Biochemist: The target is the UPF0291 protein EJC50_21555, from Paenibacillaceae.

Target sequence: MNAIDKVIARINELSRKNKTVGLTPEETVERDELRRQYLDNFKRNFRDQLDTIKWAEDEENGENGGGSTTH

Starting minibinder: SNPFKRRLNVTEQQLKNLLDSVRGLVEFIEPYGDDPVEEAETLISALKGIRAVLEYAPPSVVQAQRKDTEEVLKAASEELLKQIKKILQ

Backbone model:
């Protein structure tokens, strides 16, 4: 189970508890932090994936290094 | 085809991975979302990224992922609408 799957599992556990007995202040802070971790991880991962996708003209200059990233 | 149109070097697998990421976002927001503004902004940003890839990807790559693309865009659009409705409440 990777790190983000563990975050989701814990959020799910806390969400179920919140619907029954409610969360302590500490558990509320934990759930908010874990939710932020999930969304931050999504945004970072998605941006990283997009960044691996290059314009065709930039890839044709890959052997020349600077060309693929400069134009 | 238009010789002046830029093309992205994107593979079928890269497009699939982007789509899977958005599917995961929708699956997270639906049961666990409680900040509609942030969730809507994140969905909008992801959809903008997908649109840009679809616009400039090789047509064969887009066609190969057509079913998954339609399913994900529908799910994300429906989820975005739900979040916007919450904001308007």
């Amino acid at each position: 189970m990777n790190a983000i799957d563990k975050v989701i599992a814990r959020i799910n556990e806390l969400s179920r508890k919140n619907k029954t007995v409610g969360l302590t202040p500490e558990e509320t802070v934990e759930r908010d932090e874990l939710r932020r971790q999930y969304l931050d991880n999504f945004k970072r991962n998605f941006r990283d994936q997009l960044d691996t996708i290059k314009w065709a003209e930039d890839e044709e200059n890959g052997e020349n290094g600077g060309g693929s990233t400069t134009h | 085809s238009n010789p002046f149109k830029r093309r992205l070097n994107v593979t079928e697998q890269q497009l699939k991975n982007l789509l899977d990421s958005v599917r995961g976002l929708v699956e997270f927001i639906e049961p666990y979302g409680d900040d509609p503004v942030e969730e809507a902004e994140t969905l909008i940003s992801a959809l903008k990224g997908i649109r840009a890839v679809l616009e400039y990807a090789p047509p064969s790559v887009v066609q190969a992922q057509r079913k998954d693309t339609e399913e994900v865009l529908k799910a994300a659009s429906e989820e975005l609408l739900k979040q916007i409705k919450k904001i308007l409440q």

Structural biologist: The structures and the effects of mutations at their interface are all computational predictions, not measurements.

Biochemist: What happens in the first trial, with Tyr32His, Asp34Ala, Glu39Ala and Ala52Phe in the binder?

Structural biologist: The set is predicted to stabilize the complex and becomes the current lead. Binder Phe52 reaches target Trp55 and Thr69, where alanine had no lasting contact, and binder His32 keeps the hydrogen bond to target Asn12. Removing binder Asp34 sacrifices salt bridges to target Arg31 and Arg35, but may relieve repulsion from target Asp32. No single mutation can take the credit.

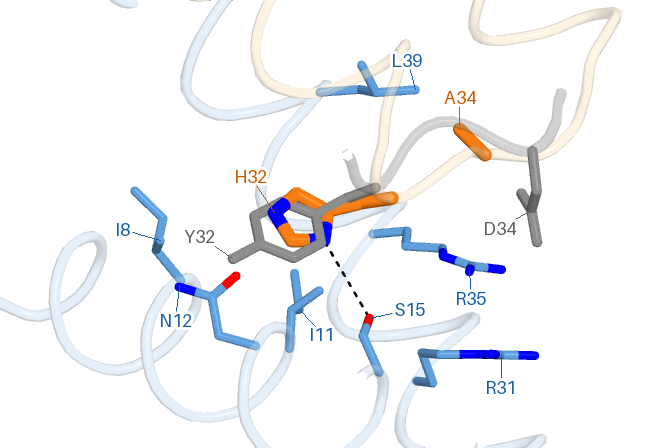
Tyr32His and Asp34Ala near target Ile11, Asn12, Arg31 and Arg35, with old side chains gray, new ones orange and target residues blue. Here and below, any dashes link polar atoms that lie close in one sampled model; a bond that most other predictions lack is treated as absent in the text.

Biochemist: What about Leu8Met, Asn17Thr, Leu25Trp and Thr42Tyr?

Structural biologist: These are expected to hurt badly, so the current lead stays. No reliable binding arrangement emerges, leaving the new contacts unknown. Binder Leu25 and Thr42 both lie against target Phe42 in the lead, so enlarging them together may overcrowd that patch.

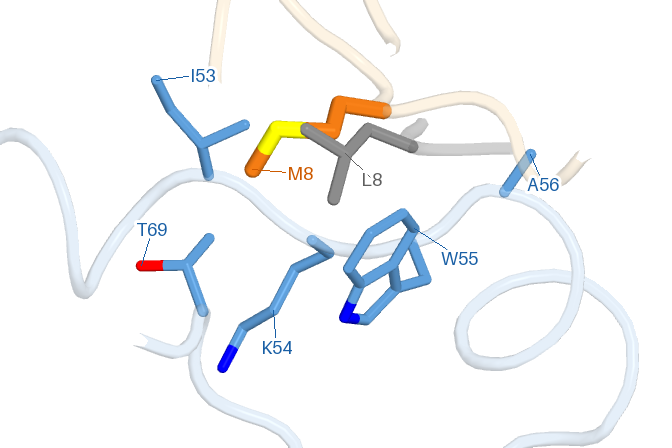
Leu8Met with target Ile53, Lys54 and Trp55.

Biochemist: And Pro31Lys alone?

Structural biologist: It is expected to help and joins the current lead. Binder Lys31 only grazes target Asn12, and the proline had no lasting contact, so the contacts explain little. Proline lacks a backbone amide hydrogen, and replacing it may suit the binder's first helix.

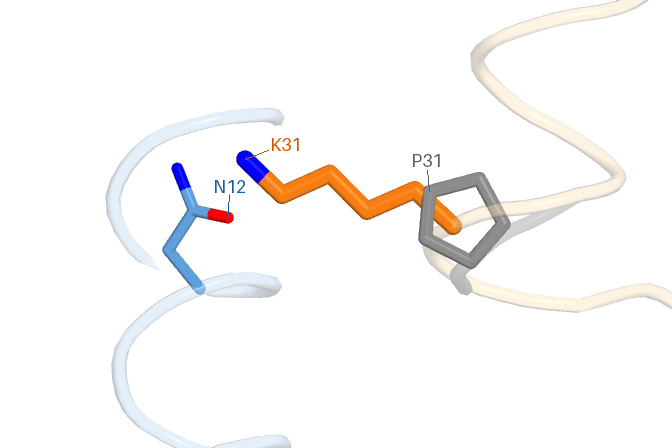
Pro31Lys beside target Asn12.

Biochemist: How do Leu18Val, Leu25Tyr, Ala34Val and Ala46Gly fare?

Structural biologist: They are predicted to destabilize the complex greatly and are dropped. The shorter binder Val18 no longer reaches target Gln49, and binder Ile50 loses target Phe46. Binder Gly46 gives up alanine's contact with target Phe42, though binder Tyr25 still meets that ring. Thinner hydrophobic packing and a flexible glycine within the second helix could both contribute.

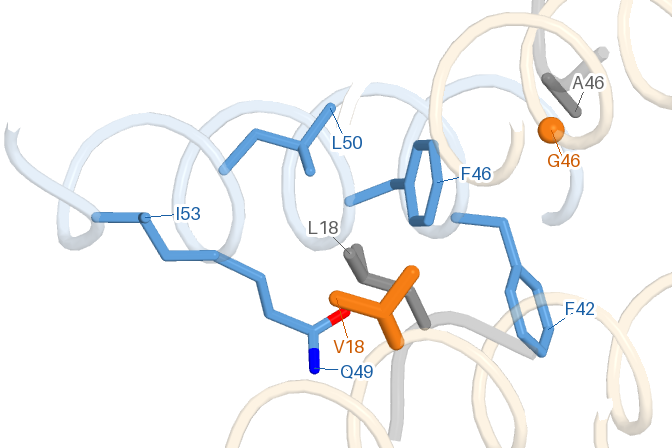
Leu18Val and Ala46Gly with target Phe42, Phe46, Gln49 and Leu50.

Biochemist: What do Arg7Val and His32Lys do?

Structural biologist: The pair is predicted to stabilize the complex, and both enter the current lead. Binder Val7 preserves the backbone hydrogen bond to target Ala56, while its neighbor Arg6 gains a salt bridge to target Asp58. Binder Lys32 stops packing against target Ile11 but retains hydrogen bonds to target Asn12 and, through the backbone, Arg35. The added charge pairing may explain the gain, though neither mutation is tested alone.

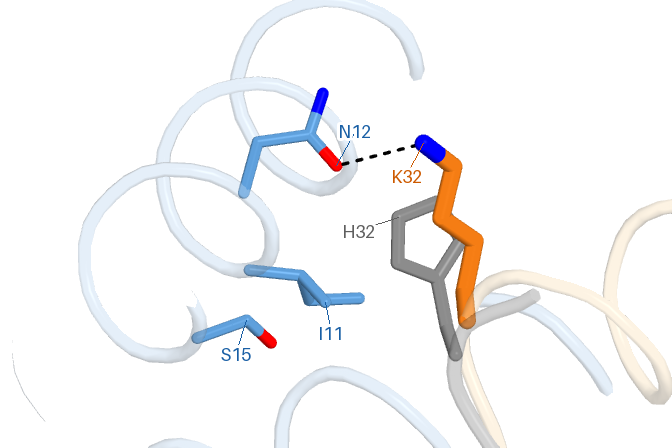
His32Lys near target Ile11, Asn12 and Ser15.

Biochemist: What comes of Phe28Met?

Structural biologist: That mutation is expected to hurt, so phenylalanine stays. From the binder's first helix, Phe28 nestles among target Ile11, Arg35 and Tyr38. Methionine keeps target Tyr38 and reaches target Ile8, but loses the others. A broad, rigid ring probably fills this site better than a flexible chain.

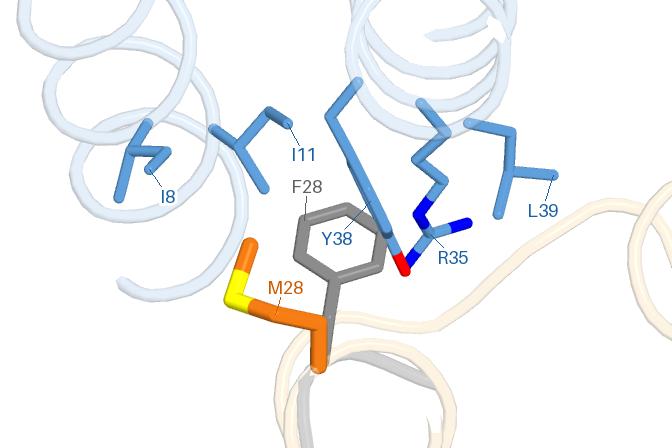
Phe28Met among target Ile8, Ile11, Arg35 and Tyr38.

Biochemist: And Val7Phe with Ile50Ala?

Structural biologist: Predicted stability hardly changes, and the current lead stands. Binder Phe7 keeps the backbone bond to target Ala56, which needs no particular side chain. Binder Ala50 largely lets go of target Phe46, suggesting that this contact is dispensable, unless the mutations offset each other.

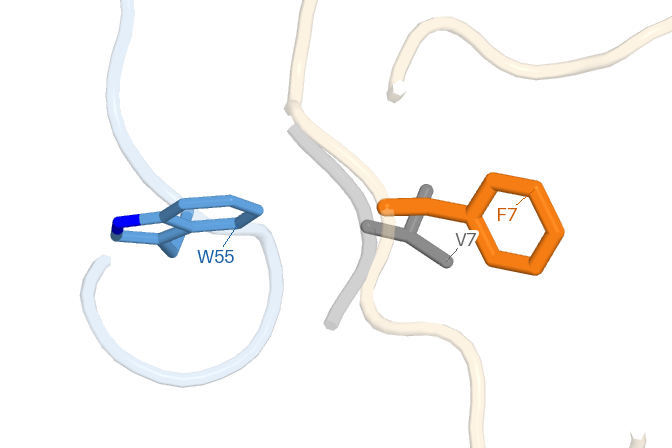
Val7Phe beside target Trp55.

Biochemist: How about Asn9Tyr, Leu18Phe, Glu38Ala and Glu41Tyr?

Structural biologist: Together they are predicted to destabilize the complex and are not kept. Binder Tyr9 loses asparagine's hydrogen bonds to target Glu59 and the backbone of target Lys54. Replacing the binder's glutamates removes salt bridges to target Arg36 and Lys43. Binder Phe18 adds contact with target Ile53, apparently too little to repay those polar losses.

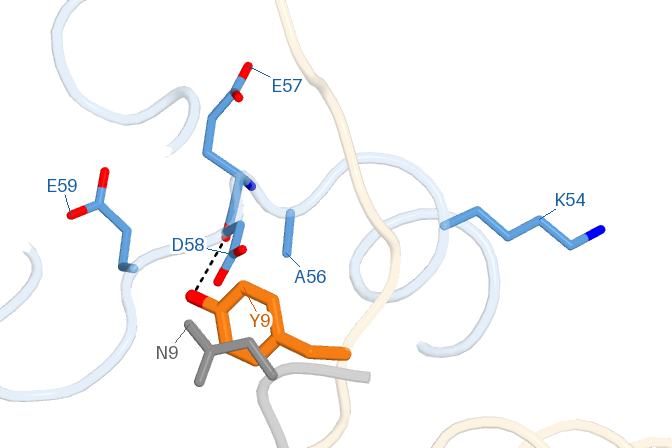
Asn9Tyr with target Lys54, Ala56 and Glu59.

Biochemist: What about Asn9Leu with Gly33Gln?

Structural biologist: They are expected to make little difference, so neither is adopted. Binder Leu9 loses the hydrogen bond to target Glu59 but holds the backbone pairing with target Lys54. Binder Gln33 likewise keeps a backbone bond to target Arg35. At these loop positions, the backbone seems to matter most.

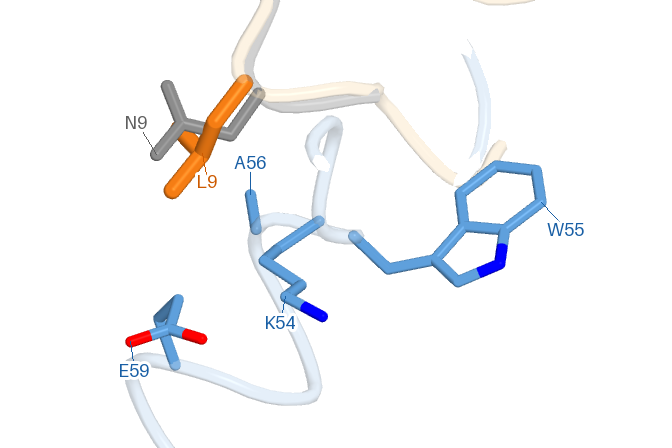
Asn9Leu alongside target Lys54, Trp55, Ala56 and Glu59.

Biochemist: How does the trial with Val7Lys and Leu18Ser go?

Structural biologist: This pair is expected to hurt and is set aside. Binder Ser18 hydrogen-bonds to target Gln49 but loses leucine's contact with target Leu50, and a small polar group probably suits that oily patch poorly. Binder Lys7 also loses the backbone bond to target Ala56, while neighboring links to target Asp58 and Glu59 disappear. Either mutation could be responsible.

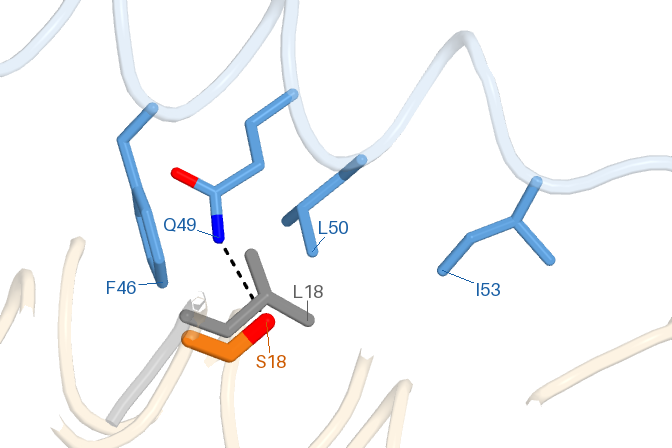
Leu18Ser near target Phe46, Gln49 and Leu50.

Biochemist: And Gln14Ser with Gly49Leu?

Structural biologist: The prediction is a destabilized complex, so the current lead remains. Binder Leu49 now presses against target Phe46 and Leu50, which glycine only skims, while binder position 14 makes little contact before or after. The contacts do not explain the loss, although leucine might crowd a close approach of the helices.

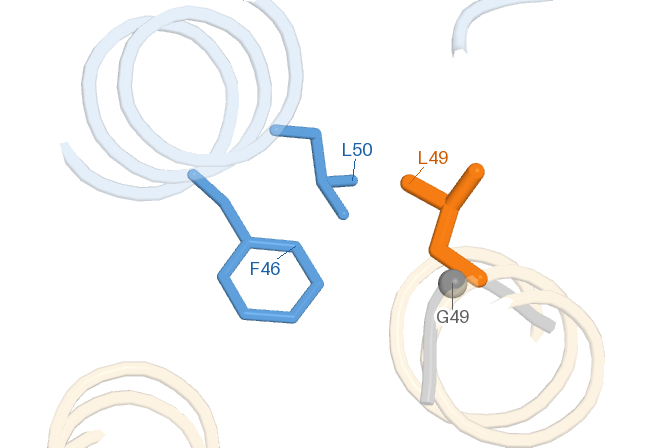
Gly49Leu with target Phe46 and Leu50.

Biochemist: What happens with Arg6Pro and Leu25Tyr?

Structural biologist: They are predicted to destabilize the complex severely and are discarded. Binder Pro6 still touches target Trp55 but cannot replace arginine's salt bridges to target Glu57 and Asp58. Binder Tyr25 spreads beyond target Phe42 to Tyr38 and Leu39, yet binder Glu41 loses its bridge to target Lys43. Lost charge pairing and awkward bulk are both plausible causes.

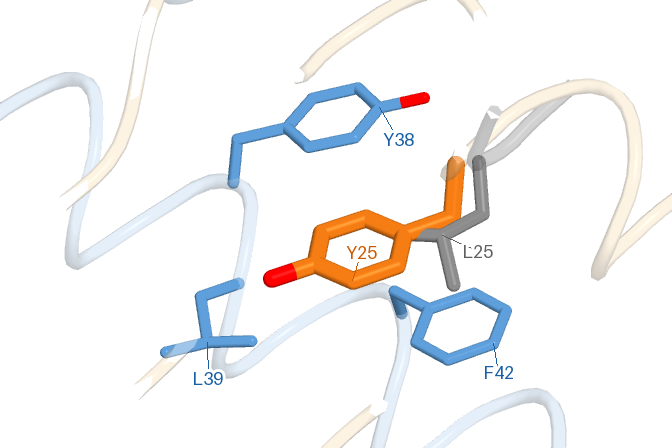
Leu25Tyr among target Tyr38, Leu39 and Phe42.

Biochemist: What of Arg6His, Leu25Met, Phe28Glu and Ala46Phe?

Structural biologist: These are expected to hurt a great deal, and none carries forward. Binder His6 hydrogen-bonds to target Glu57 but lacks arginine's salt bridges. Binder Glu28 loses the ring's packing against target Ile11 and Arg35, and puts a charge beside target Tyr38 and Phe42, probably a poor fit. Binder Met25 and the new phenylalanine add contacts without rescuing the set.

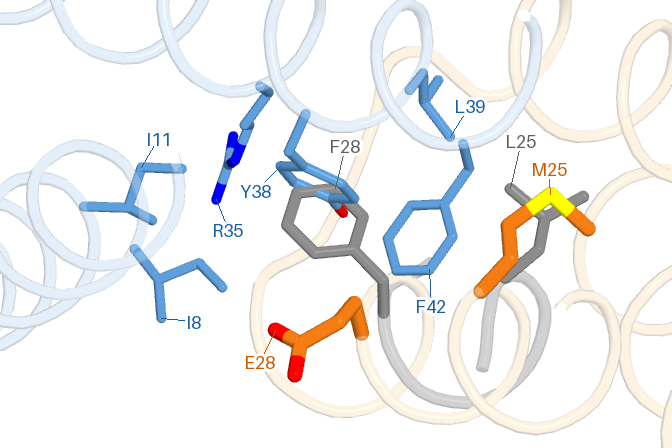
Phe28Glu and Leu25Met with target Ile11, Arg35, Tyr38, Leu39 and Phe42.

Biochemist: How do Leu8Pro and Tyr56Ser fare?

Structural biologist: They are predicted to destabilize the complex, leaving the current lead in place. Binder Leu8 and Tyr56 both rest against target Trp55, with the leucine also meeting target Ile53, and the replacements lose all of this. Binder Val7 also loses its backbone bond to target Ala56, so proline may distort the loop.

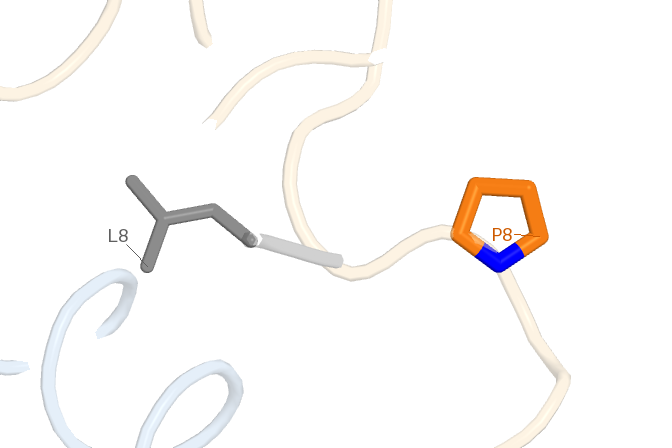
Leu8Pro with the old binder overlaid on the new pose and no target residue near enough to draw.

Biochemist: And Thr11Ser with Ser45Ile?

Structural biologist: The expected effect is about neutral, so neither is kept. Binder position 11 has no lasting target contact either way. Binder Ile45 gains packing against target Lys43, which apparently adds little.

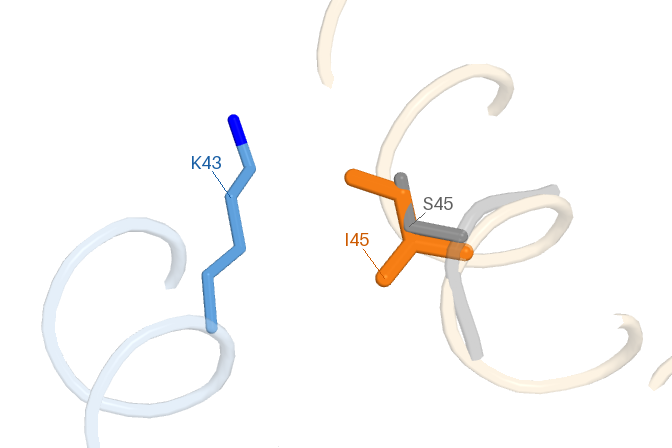
Ser45Ile beside target Lys43.

Biochemist: What does Ser21Tyr do?

Structural biologist: It leaves predicted stability about the same, and serine stays. Binder Ser21 hydrogen-bonds to target Gln49, whereas tyrosine bonds to target Asn45 and lies against target Phe42 and Phe46. It looks like an even exchange despite the extra packing.

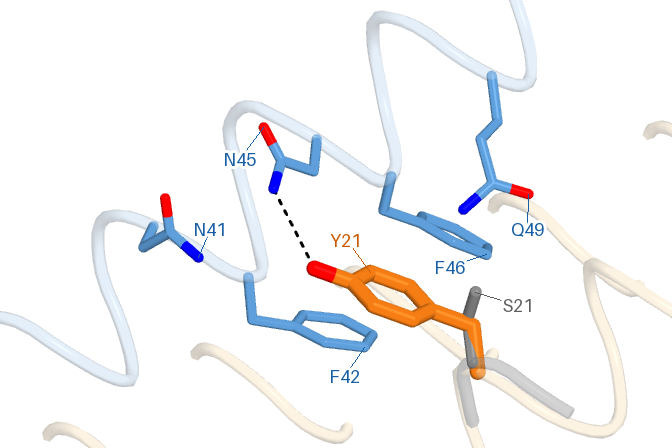
Ser21Tyr near target Phe42, Asn45, Phe46 and Gln49.

Biochemist: What about Leu18Tyr, Leu25Phe, Glu41Ala and Phe52Asp?

Structural biologist: A large destabilization is predicted, and the set is rejected. The binder cannot be placed reliably, so only the old contacts offer clues. The mutations enlarge the leucines facing target Phe42 and Phe46, remove the charged partner of target Lys43, and replace a ring beside target Trp55 with an acid. Any of these could contribute.

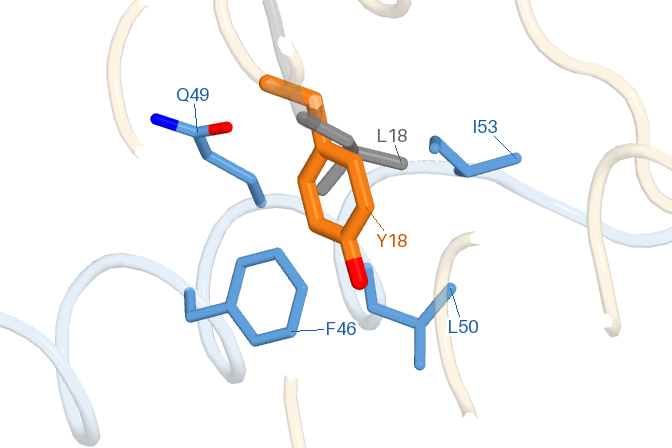
Leu18Tyr with target Phe46, Gln49, Leu50 and Ile53.

Biochemist: And Val7Arg, Gln14Arg, Lys32Val and Ile50Val?

Structural biologist: The combination is expected to hurt, so the current lead holds. Binder Val32 meets target Ile11 but loses lysine's hydrogen bond to target Asn12, and binder Val50 scarcely reaches target Phe46. Binder Arg14 gains a hydrogen bond to target Thr52, while binder Arg7 keeps its backbone pairing. Since shortening binder Ile50 is tolerated in an earlier pair, the lost hydrogen bond is a reasonable but unproven suspect.

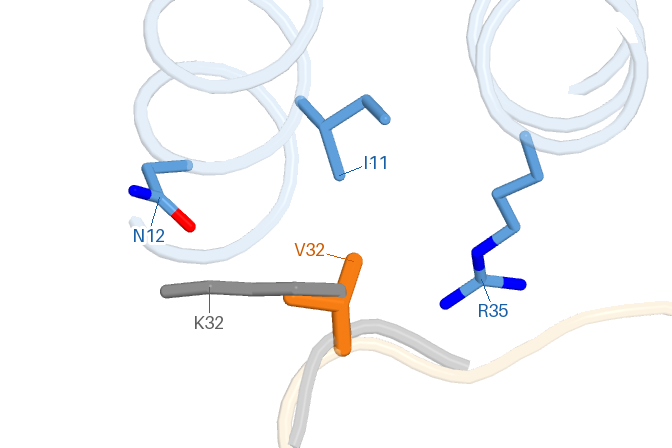
Lys32Val near target Ile11, Asn12 and Arg35.

Biochemist: How does Glu41Asp fare?

Structural biologist: It is expected neither to help nor to hurt appreciably, and glutamate stays. Binder Asp41 keeps the salt bridge to target Lys43, suggesting that charge matters more than length here.

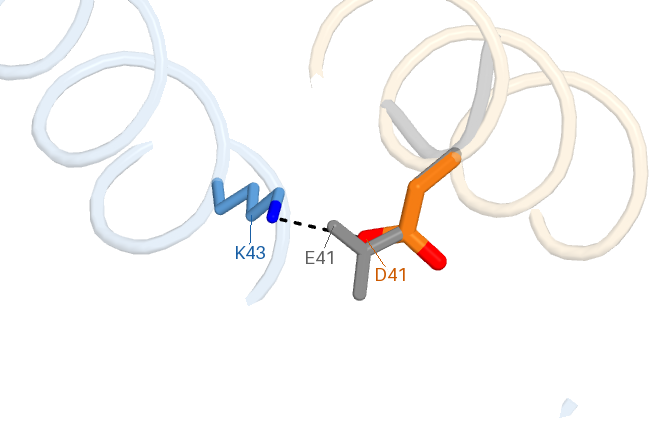
Glu41Asp beside target Lys43.

Biochemist: Which design is best overall?

Structural biologist: The lead from the fifth trial, whose complex is predicted to be far more stable than the starting one, with a confidently modelled interface. It carries Arg7Val, Pro31Lys, Tyr32Lys, Asp34Ala, Glu39Ala and Ala52Phe.

Final sequence: SNPFKRVLNVTEQQLKNLLDSVRGLVEFIEKKGADPVEAAETLISALKGIRFVLEYAPPSVVQAQRKDTEEVLKAASEELLKQIKKILQ

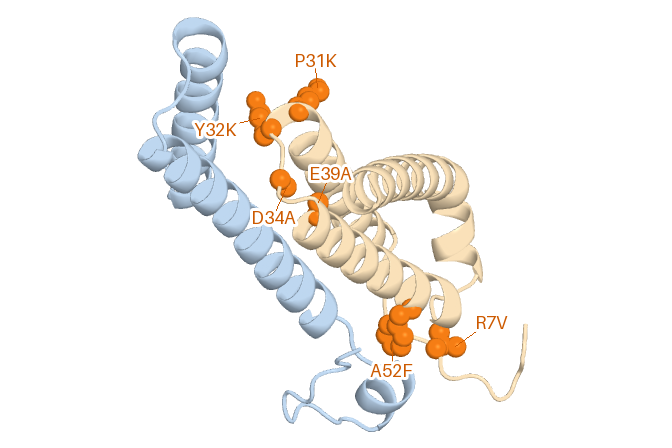
The whole final complex, with the target pale blue, the binder pale orange and side chains that differ from the start as orange spheres.

Biochemist: So what does this target want from a binder?

Structural biologist: The predictions favor a closely fitted hydrophobic face on the binder's first helix: leucine at 18 against target Phe46 and Leu50, leucine at 25 against target Phe42, and phenylalanine at 28 among target Ile11, Arg35 and Tyr38. Of these, only binder Phe28 is tested alone, but every set replacing either leucine is expected to hurt.

They also favor a binder loop whose positions 7 and 9 pair with the backbone of target Ala56 and Lys54, with binder Leu8, Phe52 and Tyr56 gathered around target Trp55. Complementary polar groups complete the fit: binder Arg6 for target Glu57 and Asp58, acids at binder 38 and 41 for target Arg36 and Lys43, and a hydrogen-bonding side chain at binder 32 for target Asn12.

The predictions argue against proline at binder 31 and, less certainly because the mutations come in groups, against proline at 6 or 8, aromatic rings at 18 or 25, and bulk at 49. Extra contacts often bring no predicted gain, so preserving fit, backbone pairing and charge partners comes first.